# Reading an interface through mutations: a minibinder for a bacterial antitoxin

The target is a bacterial addiction module antitoxin.

Target sequence: MKLIWKSLALADRERIMDYIAEDKPQAAIDLDESFEHTADQFLLNPRMYKPGRVKKTREAVVHPNYIMVYAIEGDTISILRVLHSAQAWP

Starting binder sequence: MFEELRKLLNESKSVKDLLKIVDTALKDLLKEEAEKGEENEEHNAQASALWALKLHVKAFMAERKGETDAEIDAKYKAHFAKYIAAKEKAAQ

The two are predicted to dock like this:
Amino acid sequence: MKLIWKSLALADRERIMDYIAEDKPQAAIDLDESFEHTADQFLLNPRMYKPGRVKKTREAVVHPNYIMVYAIEGDTISILRVLHSAQAWP
Amino acid sequence: MFEELRKLLNESKSVKDLLKIVDTALKDLLKEEAEKGEENEEHNAQASALWALKLHVKAFMAERKGETDAEIDAKYKAHFAKYIAAKEKAAQ
């Protein structure tokens, strides 16, 4: 299986990191490492996390305030979005 | 990708310049990916590397806000050369 971050997920990730790093760069580093570690878990156990609110997606809580949305399609795991818990989804 | 990070480091004229250069490179890469619509593992790795460097440059500056710009600018290149070398070794 391979892991791909879709462009919207990369944009989400950048926006979140820029916001946090403005005041707390070490906290941004720590959170970003958590996103990467969780993404690695998708490769190890693709179906470990709960089915998402959108059909054919799954959601992983990374931090109480953040959710990663991903999909499994064939041999590819696609990370679709990185969202703050308070954001509307979908 | 590590050679690209070294190029950016070497071209920079100050730690603030490095931050600007890395941020610009990252934003250009993400814009190009969004416009092309084709993501791949190589582009993802390049974006993550630029991103991590950007965050670590910000952390380096924040840890040293009690120092003068001259003091910081005298040591950031050696610091980030070691950072890049360590990241390259970890990726092997």

Every effect here comes from comparing predicted complexes, so structures and outcomes alike are computed, not measured.

## A59M

Binder A59, on helix 3, only grazes target P25 and I29. What happens when methionine extends its reach?

Prediction: The mutant ranks lower than the parent, the best design so far. M59 rests against target P25, Q26 and I29, while binder K58 leaves P25. A longer reach does not guarantee a better interface.

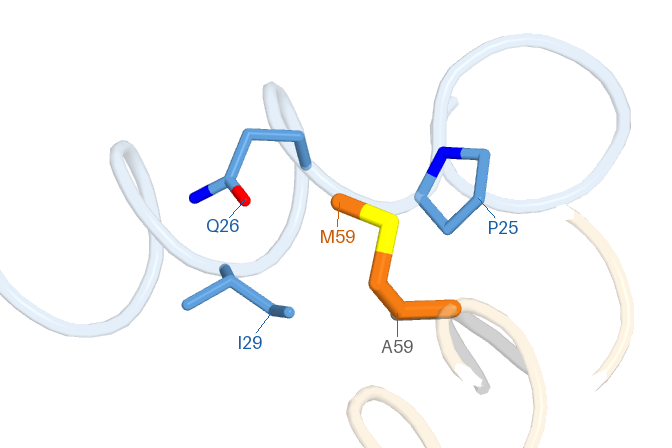
A59M beside target P25, Q26 and I29, with the old side chain gray, the new one orange and target residues blue. These views use one predicted model apiece and draw its polar contacts as dashes; the description keeps to bonds found in a majority of the models.

## E39M

In a binder loop, E39 forms a salt bridge with target K6 and hydrogen bonds with target S7. Can uncharged methionine stand in?

Prediction: It ranks far lower. M39 finds no steady partner, and the binder shifts on the target. The acidic group probably helps position this end of the interface.

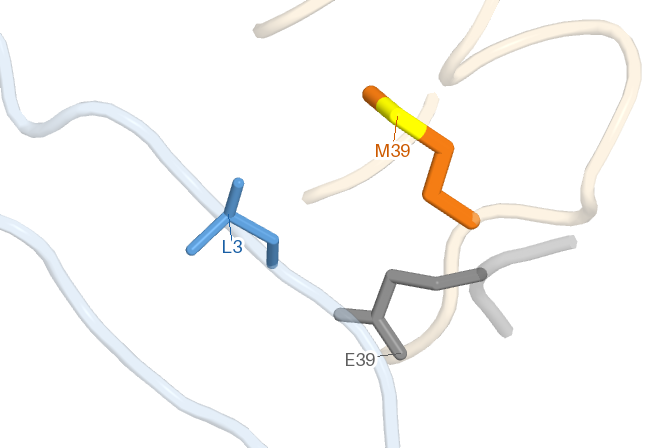
E39M near target L3, with the old binder laid onto the new pose.

## A62I

On helix 3, binder A62 sits against target P25. How does a larger, branched side chain fare?

Prediction: Isoleucine ranks lower. It keeps the contact with P25, which binder A59 now joins and binder K58 loses. The added bulk may disturb the fit around the proline.

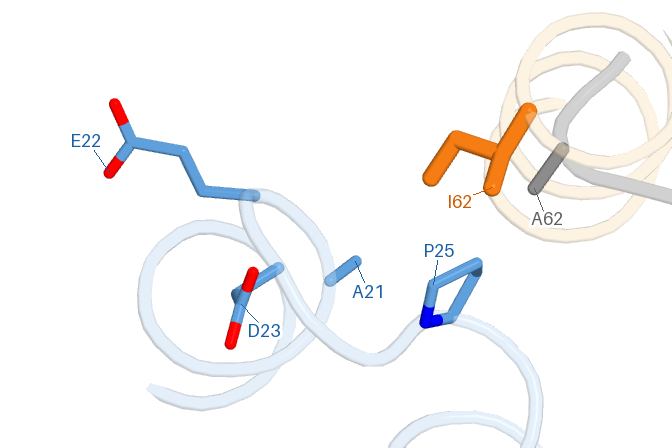
A62I with target A21, E22, D23 and P25.

## K58N

Binder K58, on helix 3, also leans on target P25. Will a shorter, polar asparagine serve?

Prediction: This mutant ranks far lower. N58 only brushes target A21 and P25, and binder W51 loses target L10. Lysine's long hydrocarbon stem seems to be the useful part.

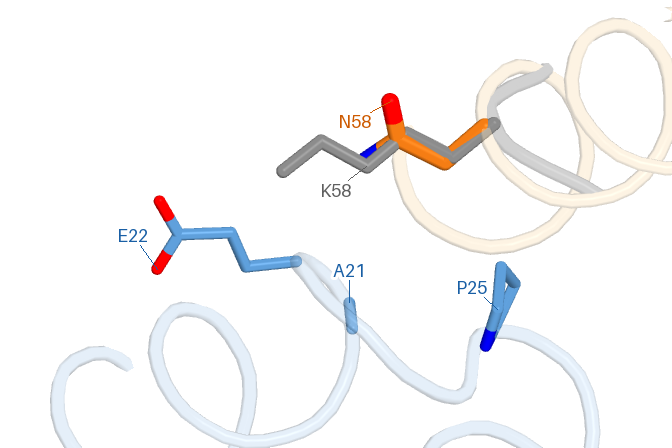
K58N with target A21, E22 and P25.

## L55P

Binder L55 nestles among target M17, A28, I29 and D32. What does proline do at this point in helix 3?

Prediction: The design ranks far lower, and its placement on the target is uncertain. Proline cannot donate a backbone hydrogen bond, so it probably distorts the helix as well as removing leucine's packing.

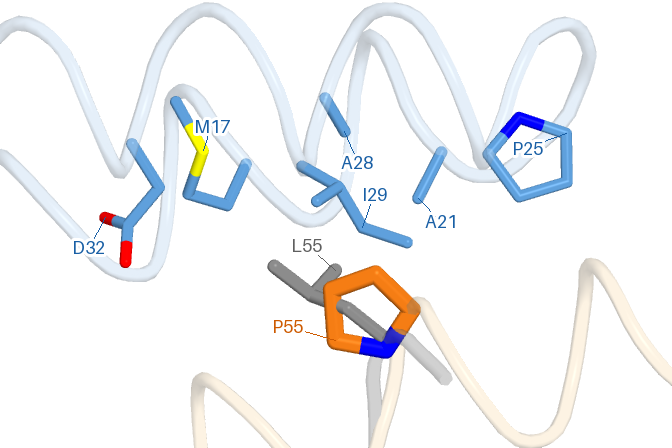
L55P laid onto the parent's pose, with target M17, A28, I29 and D32.

## K58M

Return to binder K58 and its contact with target P25. What if the side chain stays long but loses its charge?

Prediction: The rank is about the same, and the parent is kept. M58 lies against target A21 and P25. Taken with K58N, this suggests that nonpolar reach matters more here than charge.

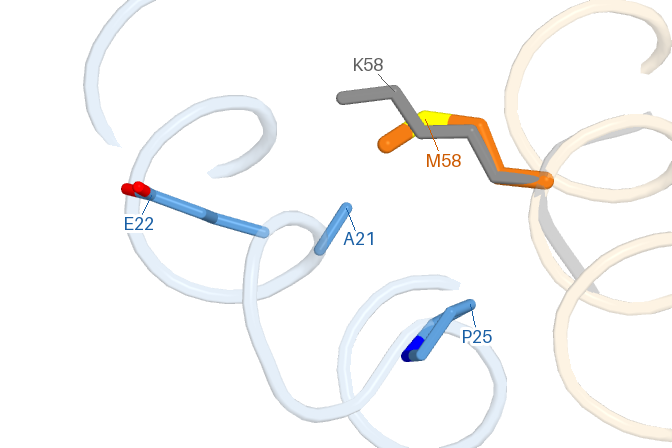
K58M with target A21, E22 and P25.

## L55Y

Could tyrosine take the place of binder L55 among target M17, A28, I29 and D32?

Prediction: Tyrosine ranks lower. On the target it keeps M17 and I29, reaches A21 and hydrogen bonds to D18, but gives up A28 and D32. The new bonds apparently do not make up for leucine's fit.

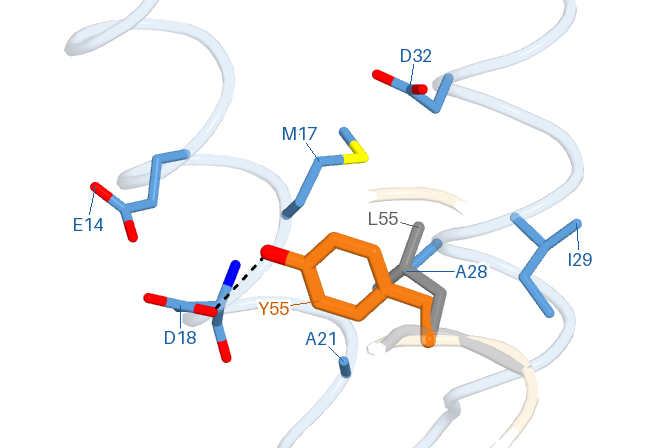
L55Y with target M17, D18, A21, A28, I29 and D32.

## A59Y

Binder A59 lies at the fringe of target P25 and I29. How does an aromatic ring suit that spot?

Prediction: The mutant ranks far lower. No reliable arrangement of the complex emerges, so there are no contacts to interpret. A large, rigid ring may simply lack room.

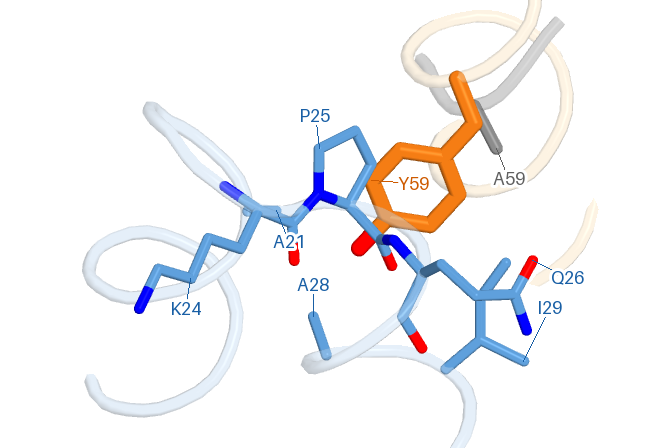
A59Y laid onto the parent's pose, near target P25, Q26 and I29.

## S48N

Binder S48, on helix 3, hydrogen bonds to target E36. Is asparagine, also polar but larger, interchangeable with it?

Prediction: The swap ranks far lower. N48 trades E36 for contact with target W5 and a hydrogen bond to target R13. The binder shifts, and its L30 loses target L10 and E14. Serine's small size probably lets the helices sit close.

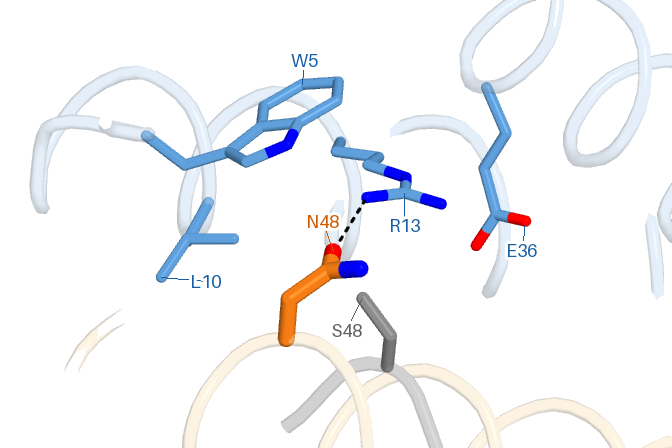
S48N with target W5, L10, R13 and E36.

## L55I

Isoleucine has the same atoms as leucine but branches nearer the backbone. Does that matter where binder L55 meets target M17, A28, I29 and D32?

Prediction: It does, and the mutant ranks far lower. I55 retains only M17 and I29, while binder K58 turns from target P25 to D18. The site seems to select for shape as well as hydrophobicity.

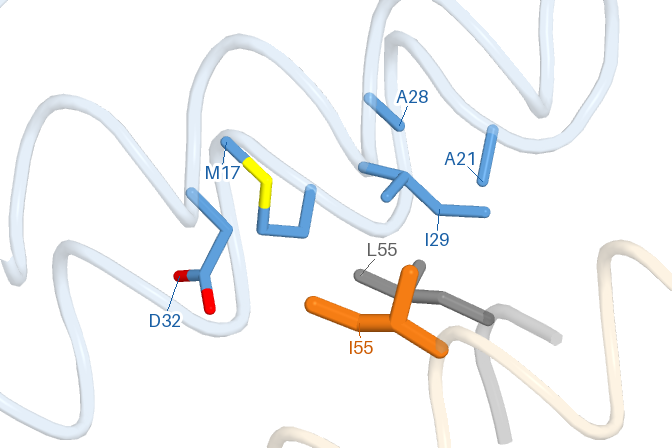
L55I with target M17, A21, A28, I29 and D32.

## E33I

Over on helix 2, binder E33 makes only glancing contact with target L10. What follows when it becomes isoleucine?

Prediction: The mutant ranks higher and becomes the parent. I33 settles against L10, whose hydrocarbon side chain probably prefers a nonpolar neighbour to a charged one.

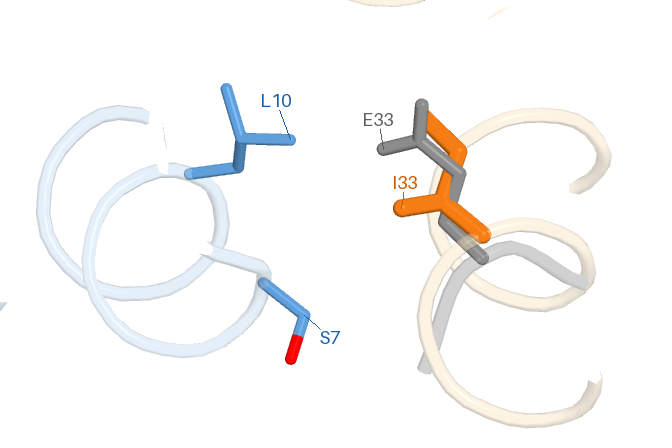
E33I with target S7 and L10.

## W51M

Binder W51, on helix 3, spreads across target L10, R13, E14 and M17. How does slender methionine compare?

Prediction: Methionine ranks higher, making E33I+W51M the parent. M51 keeps L10, R13 and E14 but not M17. Target E14 gains packing from binder L26 and a salt bridge from binder K54. Removing the ring may let these neighbours approach, apparently outweighing binder I33's loss of L10 and the closeness of like charges on binder D23 and target D18.

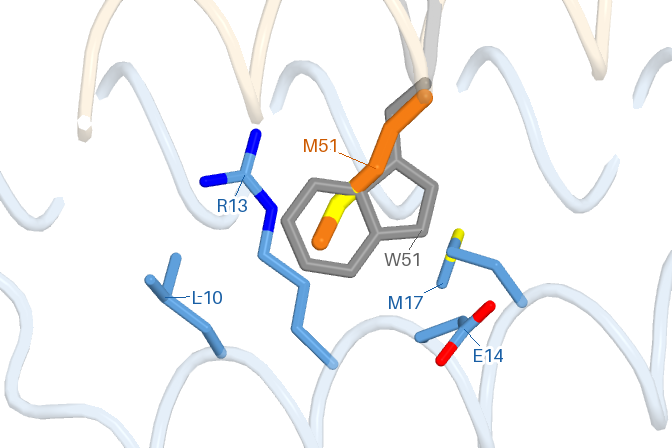
W51M with target L10, R13, E14 and M17.

## A59L

In this parent, binder A59 still only skims target P25 and I29. What does leucine offer?

Prediction: The rank hardly moves, so alanine stays. L59 meets target P25, Q26 and I29, and binder K58 loses P25, just as with A59M. The contacts do not explain the differing outcomes, and the parents differ too.

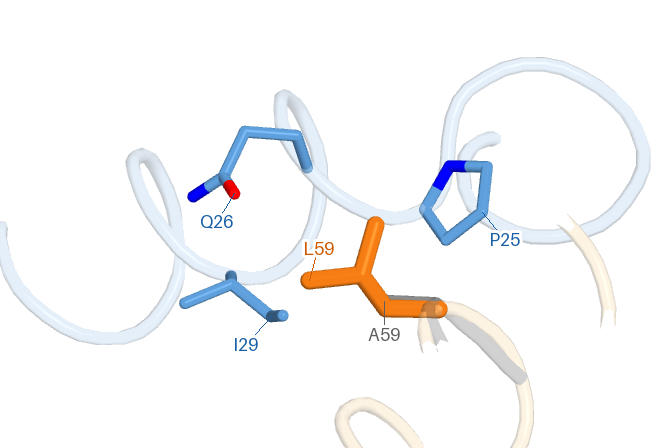
A59L with target P25, Q26 and I29.

## E41D

Early in helix 3, binder E41 lightly touches K2, L3 and I4 on a target strand. Does shortening this acid change anything?

Prediction: The mutant ranks about level and is not carried forward. D41 remains loosely near L3 and I4, and binder A47 picks up target L10. Position 41 appears peripheral.

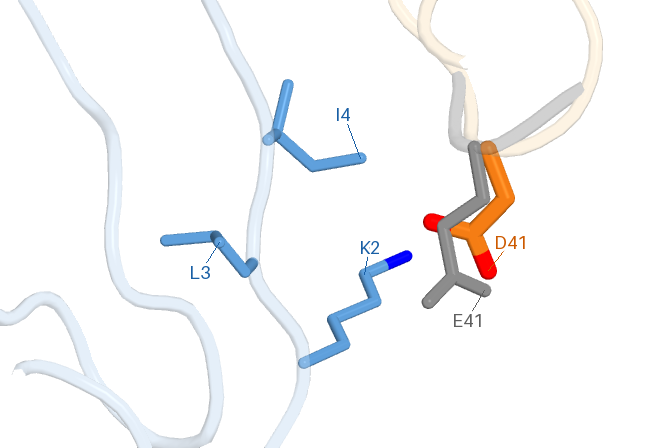
E41D with target K2, L3 and I4.

## L55F

Phenylalanine offers tyrosine's ring without the hydroxyl. Can it replace binder L55 against target M17, A28, I29 and D32?

Prediction: It ranks lower. F55 touches target M17, D18, A21 and I29. Like tyrosine and isoleucine, it loses A28 and D32, which suggests that leucine's advantage lies in reaching them.

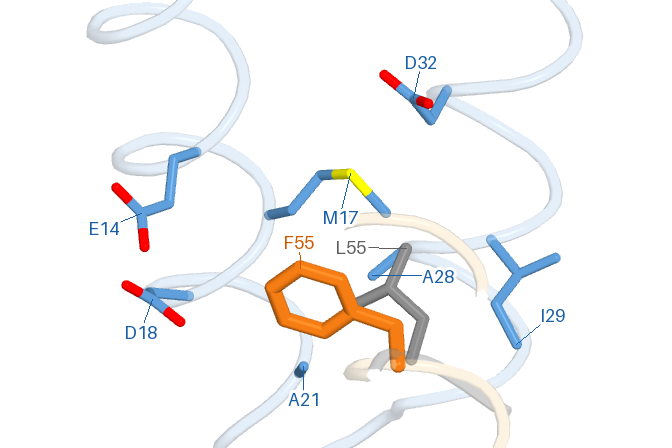
L55F with target M17, D18, A21, A28, I29 and D32.

## E39D

Binder E39 holds target K6 by a salt bridge and S7 by hydrogen bonds. What if its charge sits on a shorter side chain?

Prediction: The rank is essentially unchanged, and glutamate stays. D39 leaves K6 and S7 for target I4 and a backbone hydrogen bond to target K2, while binder I33 and A47 meet target L10. These contacts may compensate, whereas methionine here finds no partner.

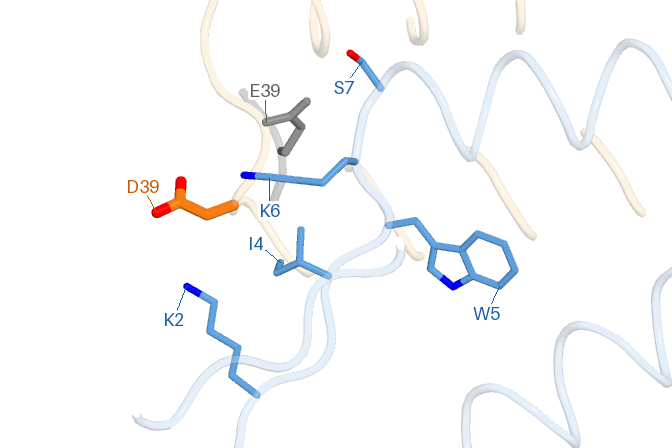
E39D with target K2, I4, W5, K6 and S7.

## M51A

Binder M51 lies along target L10, R13 and E14. What happens when it is trimmed to alanine?

Prediction: Mutant and parent rank about equally, and methionine remains. A51 scarcely reaches E14. Binder I33 regains L10, while binder K27 loses its salt bridges and binder S48 its bond to R13. The benefit of W51M may therefore owe more to removing tryptophan than to adding methionine.

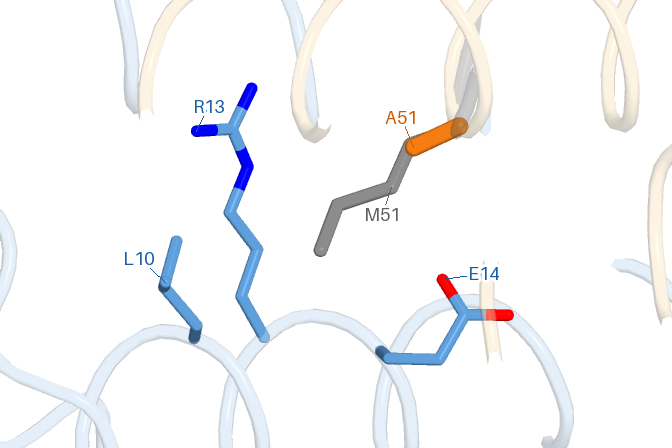
M51A with target L10, R13 and E14.

## What the target wants

The best design in the series is E33I+W51M, which ranks far higher than the start and has a confidently predicted interface.

Final binder sequence: MFEELRKLLNESKSVKDLLKIVDTALKDLLKEIAEKGEENEEHNAQASALMALKLHVKAFMAERKGETDAEIDAKYKAHFAKYIAAKEKAAQ

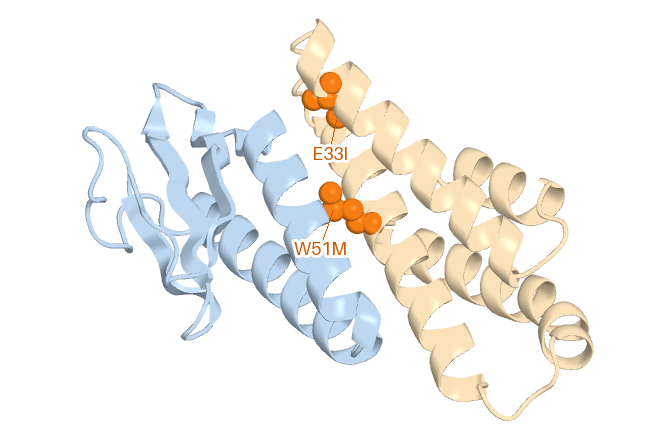
The final complex, with the target pale blue, the binder pale orange and the E33I+W51M side chains as orange spheres.

Binder helix 3 carries most of the interface. The predictions favor leucine at 55, fitted among target M17, A28, I29 and D32, and a small serine at 48, bonded to target R13 and E36. Around target P25, they favor a long lysine or methionine at binder position 58, with alanine at 62 and alanine or leucine at 59. In the binder's loop, either acid serves at 39.

Near target L10 and E14, the predictions favor nonpolar isoleucine at binder position 33 and something smaller than tryptophan at 51. Binder K27 and K54 pair with target E14 and D18, and binder N44 bonds to the backbone of target W5, although no mutant tests these directly.

The binder changes that the predictions disfavor are proline, isoleucine or an aromatic ring at 55, asparagine at 48 or 58, methionine at 39, methionine or tyrosine at 59, and isoleucine at 62. In these models, a side chain that fits its site does more than one that adds bulk.